The target is a domain of an antibiotic biosynthesis monooxygenase from bacteria, and the binder is a minibinder of 83 residues. The target's sequence is: MGIARQYVLKAAPGRGDELATALRALADRVRAVPGCEGVEILGDLADEHRFVLLERWASMEAHKRSADLLPKDSFAEVMSILGAKPEAANLTPLHSS

The site on the target combines two kinds of surface. One is greasy, with F75 and M79 on a helix and P86 beside them. The other is charged, with basic residues R5, K72 and K85 and acidic residues E55, D68 and D73. A binder there has to cover the first while answering the charges of the second.

Nothing here was measured at the bench: every structure and every effect came from a structure prediction model, and whether any of these designs really binds is unknown. Each trial made its replacements in the parent sequence, meaning the best design so far. The first parent sequence, for which the model gave no convincing bound arrangement, was: MEELLRRFRRKVVYAFDEDGDEYTVYSFVRDGKLYAYNMRLDIEAEILAIREEGNGYRATLRFNGKKVETLLVKLKELEEELQ

This is the structural model for those sequences.
């Protein structure tokens, strides 16, 4: 039913703050997509260049439809700042309080 | 191919499929081969060939064992990374 979409993102050297700013803008756009239930951006306390973008979706279908509903260049700025290939996962929430 | 591998080692480009749909990809090199990854769709494809066409590139991709032809459009930010 509901799912979480997780991205692990690493900024190019010296571009951590720039990536954080771009991720906030991306999160606002994603949050507005029908079926999106929340978006969080988490920074790694041990690595200032490493971030997690966590999206909550009502279903996998809602997440898949987001690719057509978001502007096609929505990820371009984030991707241009990265120093490594993004890692992504689709996750089932097992517990939340 | 070697010049293209150097130019596309780490780039963000738009790509169109045969229906004209556009998506953003991260290109990278692995084991001497060039790949395109779309993180929204979670799709990775090998880039087999690239040729210049207009303001972008015509690319042949291998996806799920099949060849697909698409157009890659360069982003302005990517030009600065070529230096």
């Amino acid at each position: 039913m509901g799912i979480a979409r997780q991205y692990v993102l690493k900024a190019a050297p010296g571009r951590g703050d720039e990536l954080a700013t771009a991720l906030r803008a991306l999160a606002d756009r994603v949050r507005a997509v029908p079926g999106c239930e929340g978006v969080e951006i988490l920074g790694d306390l041990a690595d200032e260049h490493r971030f997690v973008l966590l999206e909550r979706w009502a279903s996998m279908e809602a997440h898949k439809r987001s690719a057509d509903l978001l502007p096609k260049d929505s990820f371009a700025e984030v991707m241009s700042i990265l120093g490594a290939k993004p890692e992504a996962a689709n996750l089932t929430p097992l517990h939340s309080s | 191919m070697e010049e293209l591998l150097r130019r596309f080692r780490r780039k963000v480009v738009y790509a169109f499929d045969e229906d004209g749909d556009e998506y953003t990809v991260y290109s990278f090199v692995r084991d001497g081969k060039l790949y395109a990854y779309n993180m929204r769709l979670d799709i990775e494809a090998e880039i087999l060939a690239i040729r210049e066409e207009g303001n972008g590139y015509r690319a042949t991709l291998r996806f799920n064992g099949k060849k697909v032809e698409t157009l890659l459009v360069k982003l302005k930010e990517l030009e600065e990374e070529l230096q």

Trial 1 made the replacements R30E and L41R, both in binder loops. With no trustworthy starting pose, the old contacts of R30 and L41 cannot be stated. The pair was predicted to be beneficial, and both replacements were carried forward. The new R41 lay against the target's A67 and formed a salt bridge with D68, although K72, another positive charge, was close by. E30 had no steady contact. The gain may owe something to R41 meeting an acidic residue, which leucine could not do, but the two replacements were not separated.

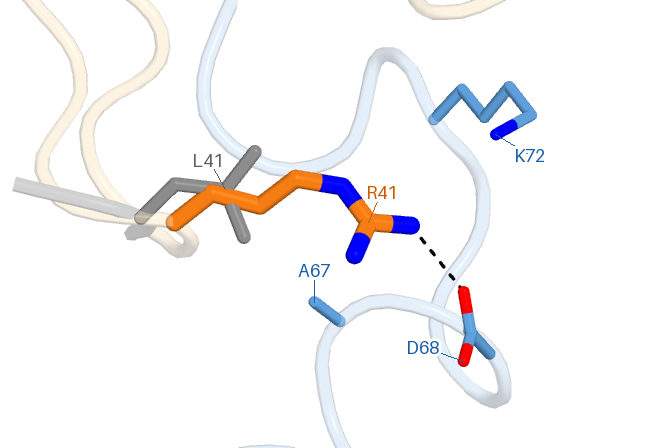
Close-up of L41R, with the old side chain in gray, the new one in orange and the target's A67, D68 and K72 in blue. Throughout, dashed lines are the polar contacts of just the one model drawn; some don't hold up in repeat predictions, and the text doesn't count them.

Trial 2 combined E22D, R41M and E44Y. In the parent sequence, E22 on strand 2 rested on the target's K72, R41 held D68, and E44 on strand 4 formed a salt bridge with K85. The variant ranked lower. D22 now only grazed K72 and M41 only grazed A67, while Y44 kept a hydrogen bond to K85. The binder's T24 and Y26 gained contacts with K72 and F75, evidently without making up the difference. A likely factor is that uncharged methionine cannot pair with D68.

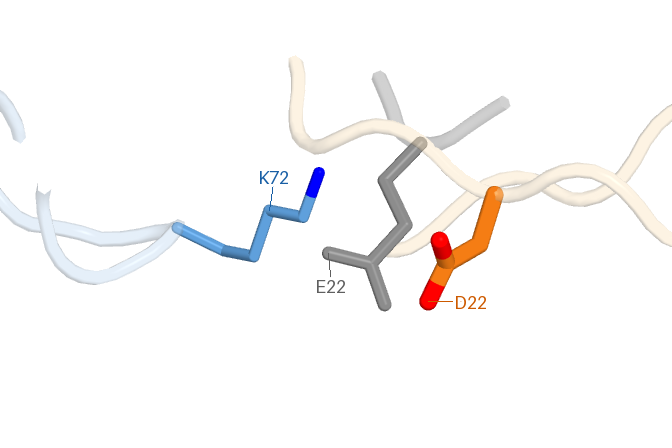
Close-up of E22D beside the target's K72, with the old binder laid onto the new pose.

Trial 3 brought in Y14R, R40E and R41L. Y14, on strand 1, sat against A76. R40 was a hub: it hydrogen-bonded to Y7, formed a salt bridge with E55 and covered A67, L70 and F75. R41 paired with D68. The variant scored far below the parent sequence, and its pose was too uncertain to read new contacts from. R40E probably hurt, since it set a negative charge where the target offers E55.

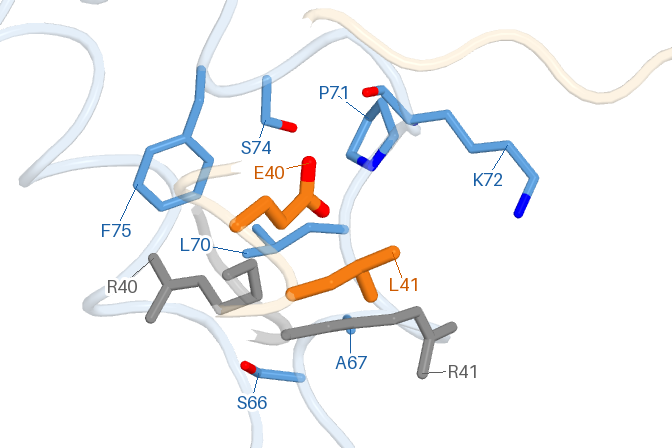
Close-up of R40E and R41L, with the target's S66, A67, L70, P71, K72, S74 and F75.

Trial 4 tested Y14F, R41S and D42W. Y14 touched A76, R41 held D68, and D42, next along the loop, formed a salt bridge with the target's R5. This set was predicted to be strongly deleterious, again without a dependable pose. Two of the replacements removed a charge that had faced an opposite one, which may be the reason; the trial cannot say which mattered more.

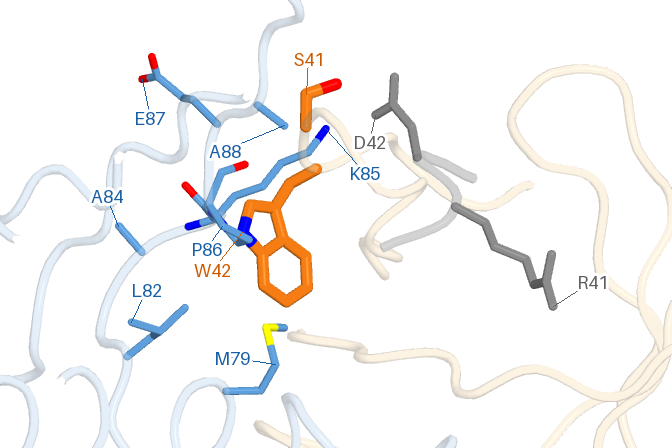
Close-up of D42W and R41S, the variant laid onto the earlier design's pose, with the target's M79, L82, A84, K85, P86, E87 and A88.

Trial 5 joined Y14R, E22S and R40L. The old residues touched A76 (Y14), K72 (E22) and the Y7, E55 and F75 region (R40). The variant is predicted to bind more weakly. This time the contacts were readable, in a shifted pose: R14 formed a salt bridge with D73, S22 scarcely met K72, and L40 still covered A67, L70 and F75 and added K72. However, L40 had lost Y7 and E55, and the backbone hydrogen bond from M39 to R5 was gone. Leucine can supply greasy contact but not charge, which probably counted against it.

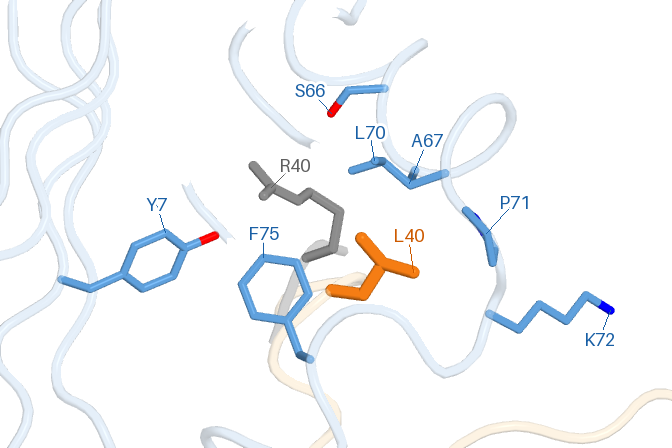
Close-up of R40L, with the target's Y7, S66, A67, L70, P71, K72 and F75.

Trial 6 made the replacements Y26F, F28N and R40K. Y26, on strand 2, lay against M79 and K85; F28, in the loop after it, lay against K85; R40 held Y7 and E55. The result ranked below the parent sequence, with no reliable new contacts. Lysine keeps the positive charge of R40, so charge alone may not be enough there, though polar N28 in place of an aromatic ring could equally have contributed.

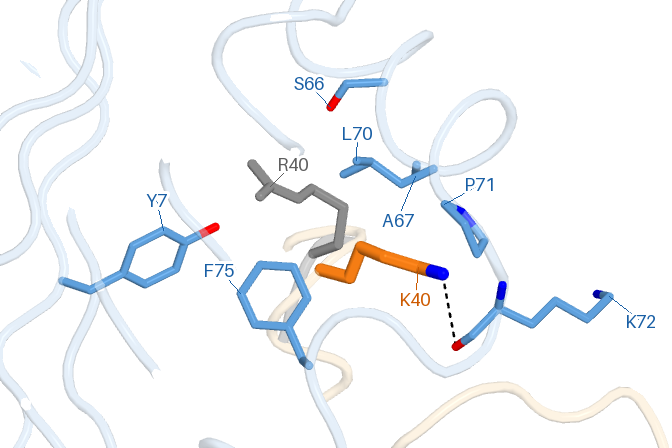
Close-up of R40K, with the target's Y7, S66, A67, L70, P71, K72 and F75.

Trial 7 introduced R10V, F28Y and M39V. R10, on helix 1, only brushed L82 and G83; F28 touched K85; and M39 gave R5 a backbone hydrogen bond while its side chain covered Y7, F75, M79 and P86. The combination was predicted to be neutral, so the parent sequence stayed. In a somewhat shifted pose, V10 met M79 and S80, Y28 added a hydrogen bond to K85, and V39 kept everything but M79. The small gains and losses may simply have cancelled.

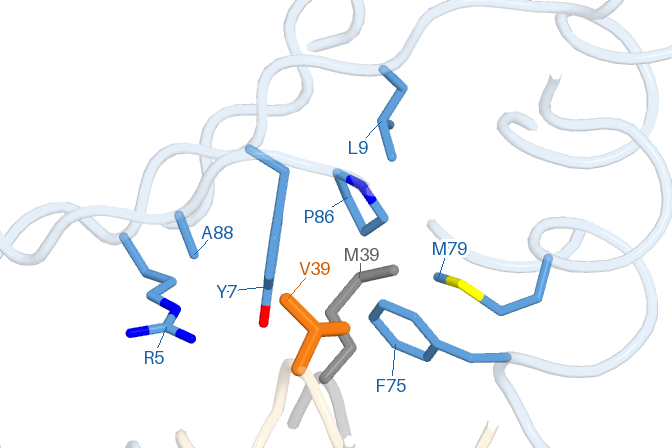
Close-up of M39V, with the target's R5, Y7, L9, F75, M79, P86 and A88.

Trial 8 paired V12L with D42Q. V12, on strand 1, made slight contact with M79, while D42 held R5 through a salt bridge. The pair was predicted to be deleterious, and its pose was unclear. Glutamine is polar but uncharged, so the loss of the ionic partner for R5 is a plausible cause.

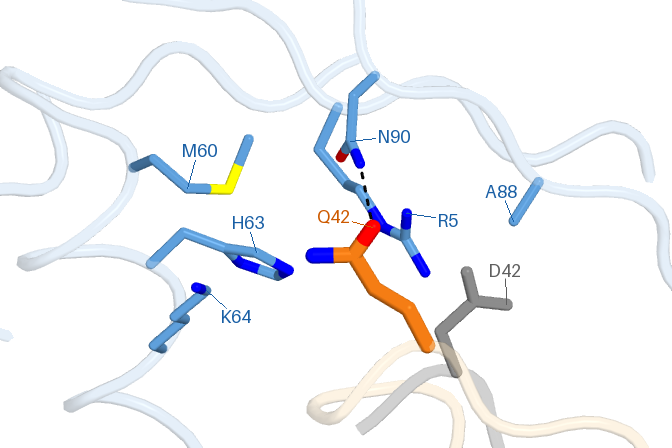
Close-up of D42Q, with the target's R5, M60, H63, K64, A88 and N90.

Trial 9 put R40Y together with D42M, replacing the residues that paired with E55 and R5. The variant scored far below the parent sequence, and no trustworthy contacts were predicted for either new side chain. Neither tyrosine nor methionine carries a charge, so both salt bridges were out of reach.

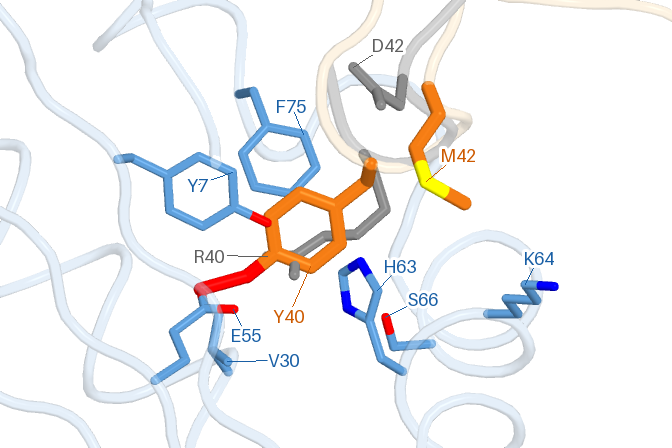
Close-up of R40Y and D42M, with the target's Y7, V30, E55, H63, K64, S66 and F75.

Trial 10 comprised E22K, R41A and E44S. E22 rested on K72, R41 paired with D68, and E44 paired with K85. The variant is predicted to bind more weakly, with its pose unresolved. All three replacements worked against the local charges; E22K in particular set one lysine facing another.

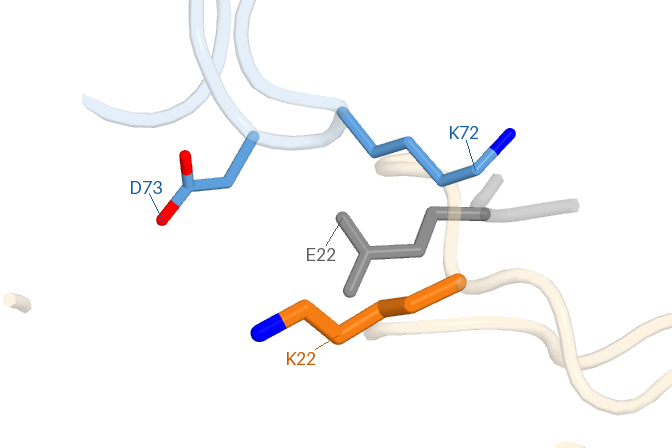
Close-up of E22K, the variant laid onto the earlier design's pose, with the target's K72 and D73.

Trial 11 returned to R40Y, now beside E22Q. R40 was the partner of Y7 and E55, and E22 lay on K72. The pair ranked lower, and the new side chains could not be placed with confidence. Tyrosine offers an aromatic ring but no charge for E55, and glutamine gives up the negative charge near K72.

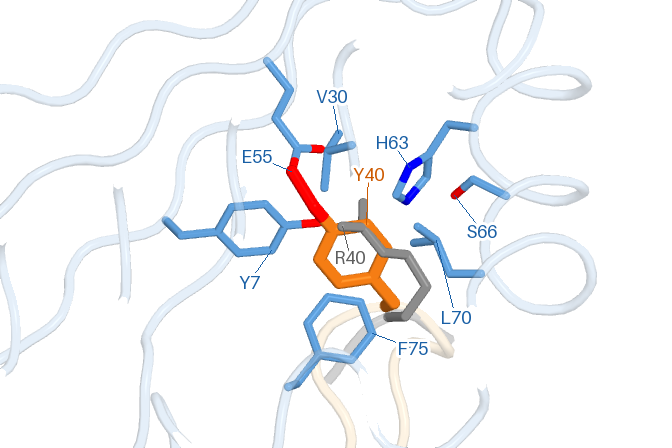
Close-up of R40Y, with the target's Y7, V30, E55, H63, S66, L70 and F75.

Trial 12 tried F28W and Y37D. F28 touched K85, and Y37, on strand 3, covered M79 and P86. Together they were predicted to be deleterious, without a clear pose. Aspartate is small and charged, a poor substitute for an aromatic ring over greasy residues, so Y37D is a reasonable suspect.

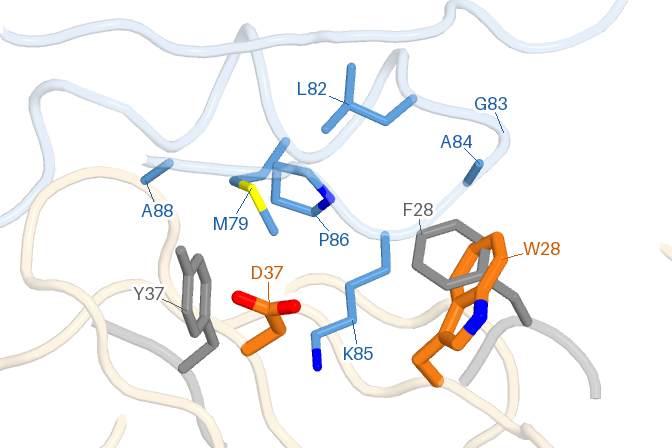
Close-up of F28W and Y37D, the variant laid onto the earlier design's pose, with the target's M79, L82, G83, A84, K85, P86 and A88.

Trial 13 combined F28Y with D42G. F28 again faced K85, and D42 held R5. The variant scored below the parent sequence, with no dependable contacts. Since F28Y had been part of a neutral set in trial 7, suspicion falls on D42G, which leaves R5 without a side chain to pair with.

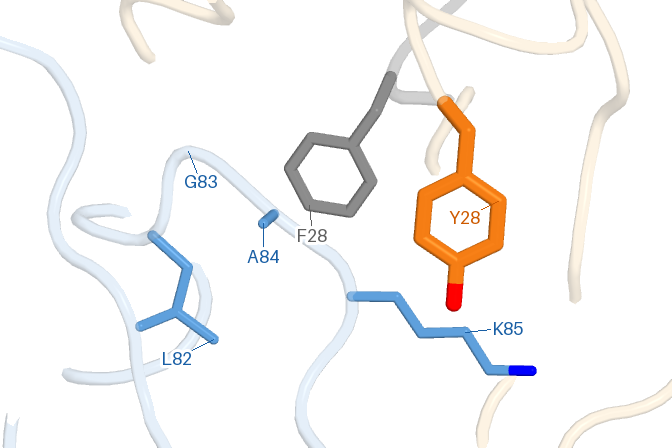
Close-up of F28Y, the variant laid onto the earlier design's pose, with the target's L82, G83, A84 and K85.

Trial 14 made V12T and D42E. V12 scarcely reached M79, and D42 paired with R5. This, too, was predicted to be deleterious, and the pose was uncertain. Glutamate keeps the negative charge but is longer, so length may matter at position 42; V12T could also have played a part.

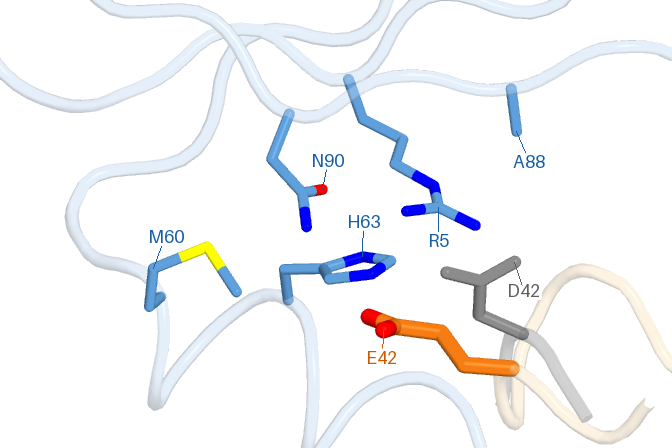
Close-up of D42E, with the target's R5, M60, H63, A88 and N90.

Trial 15 used E22W, F28H and R41K. The old residues met K72 (E22), K85 (F28), and A67 and D68 (R41). The set ranked lower, with no clear new contacts. R41K preserves the positive charge, so that charge was not sufficient in this company. The contacts do not show which replacement was at fault.

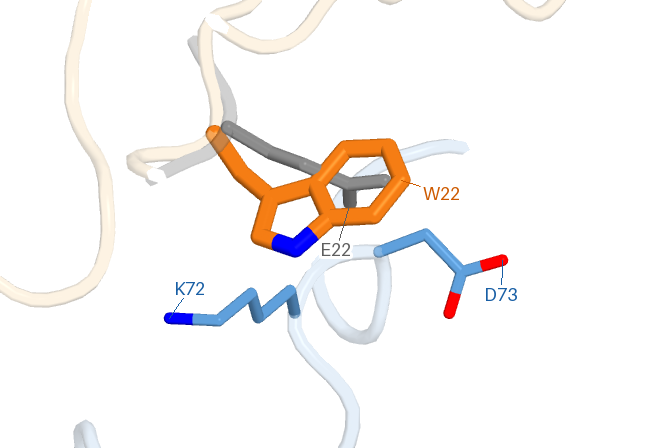
Close-up of E22W, the variant laid onto the earlier design's pose, with the target's K72 and D73.

Trial 16 put R10Q with R40M. R10 had only slight contact with L82 and G83, whereas R40 held Y7 and E55 and covered A67, L70 and F75. The variant is predicted to bind more weakly. In a shifted pose, M40 still covered A67 and F75 and reached K72, but Y7 and E55 were lost, as was the M39 backbone hydrogen bond to R5. As with leucine in trial 5, greasy contact alone seems not to have replaced the arginine.

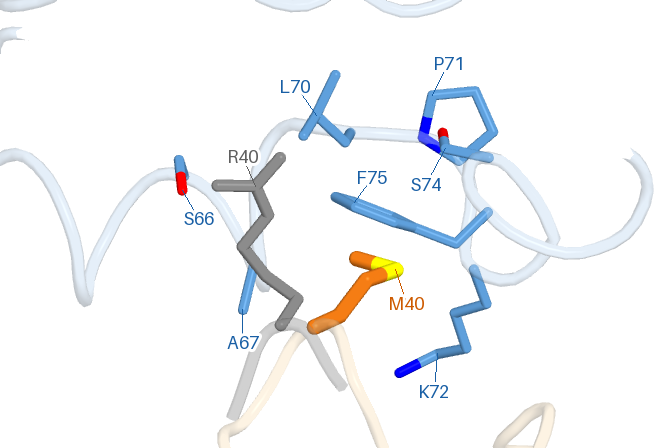
Close-up of R40M, with the target's S66, A67, L70, P71, K72, S74 and F75.

Trial 17 made the neighboring replacements V25L and Y26R on strand 2. V25 had no steady contact with the target, while Y26 lay against M79 and K85. The pair was predicted to be beneficial, and both replacements joined the parent sequence. The side chain of R26 hydrogen-bonded to the backbone of M79 and L82, and nearby E30 and D31 now engaged K85. L25 still touched nothing steadily. Arginine's long, polar side chain probably suits exposed backbone, though L25 was never tested apart from it.

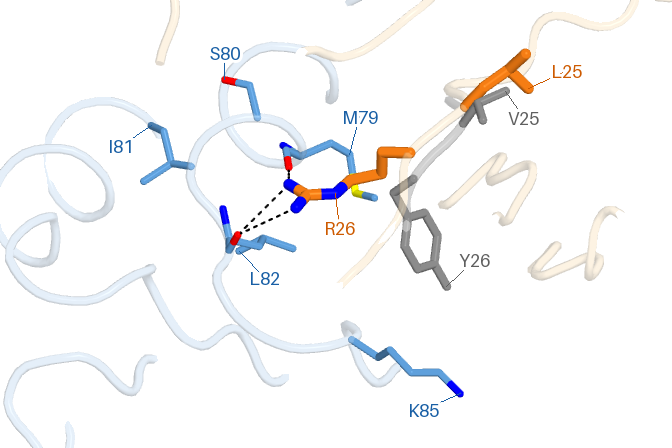
Close-up of Y26R and V25L, with the target's M79, S80, I81, L82 and K85.

Trial 18 replaced two loop residues, F28V and E30Q. In the new parent sequence F28 covered a run from L82 to P86, and E30 touched A84 and K85 and hydrogen-bonded to the backbone of K85. The variant scored far below the parent sequence, and its pose could not be trusted. Valine is much smaller than phenylalanine and glutamine lacks glutamate's charge, so either change, or both, may explain the drop.

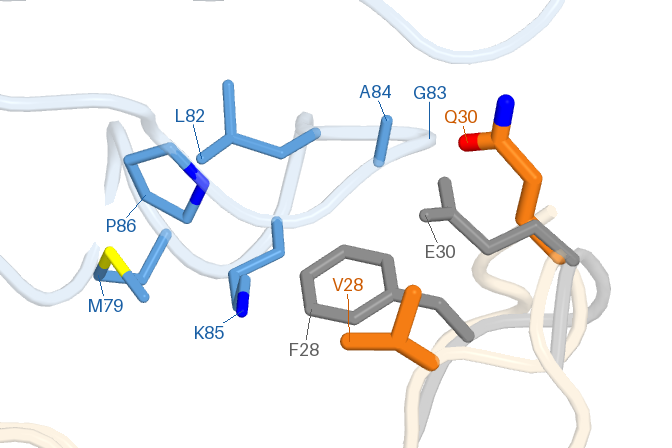
Close-up of F28V and E30Q, with the target's M79, L82, G83, A84, K85 and P86.

Trial 19 joined E22D, T60I and E79R. E22 rested on K72; T60 on strand 5 and E79 on strand 6 had no steady contact. The set ranked higher, and all three replacements were kept. D22 still rested on K72, I60 remained without contact, and R79 touched R15 and S80 and hydrogen-bonded to the backbone of S80. That new contact may outweigh the like charge of R15, but the three were not tested apart.

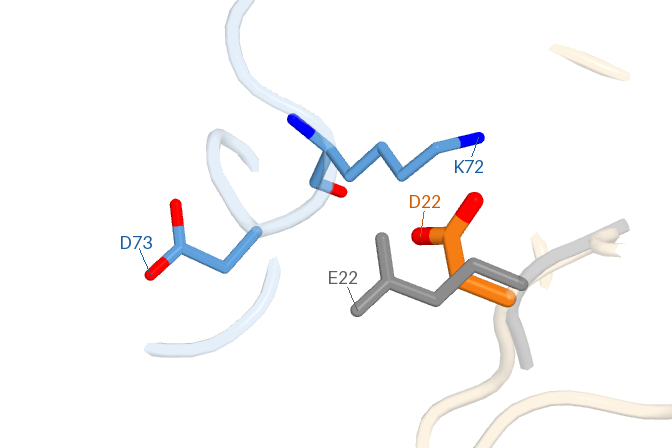
Close-up of E22D, with the target's K72 and D73.

The design from trial 19 was the overall best, ranking far above the starting sequence, with a confident predicted interface. Its sequence is: MEELLRRFRRKVVYAFDEDGDDYTLRSFVEDGKLYAYNMRRDIEAEILAIREEGNGYRAILRFNGKKVETLLVKLKELREELQ

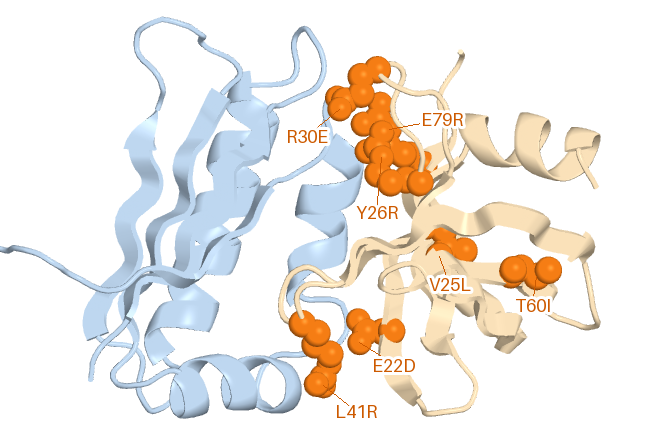
The whole final complex, with the target in pale blue, the binder in pale orange and the side chains that differ from the start shown as orange spheres.

What, then, does this target want from a binder? The predictions favor a charged loop at positions 40 to 42. Position 40 favors arginine, which reaches Y7 and E55 while covering A67 and L70; glutamate, leucine, lysine, tyrosine and methionine all appeared in variants that ranked lower, though always with other replacements. Position 41 favors arginine, facing D68, and position 42 aspartate, facing R5; even the like-charged lysine at 41 and glutamate at 42 came in losing sets.

Around the greasy patch, the predictions favor an aromatic residue at 28 and at 37, and a greasy one at 39, where valine was tolerated in a neutral set. Tyrosine at 28 had mixed results, and tryptophan and histidine there came only in losing sets, so phenylalanine is the safer choice. Position 26 favors arginine, which reaches target backbone.

The basic residues K72 and K85 favor acidic neighbors: aspartate or glutamate at 22, and glutamate at 30 and 44. Aspartate at 22 appeared in both a losing and a winning set, so its own effect is unsettled. Arginine at 79 looks promising on the same evidence, also unisolated. What the predictions advise against is removing or reversing a charge that already has a partner, and trading a large ring over the greasy patch for something small or polar.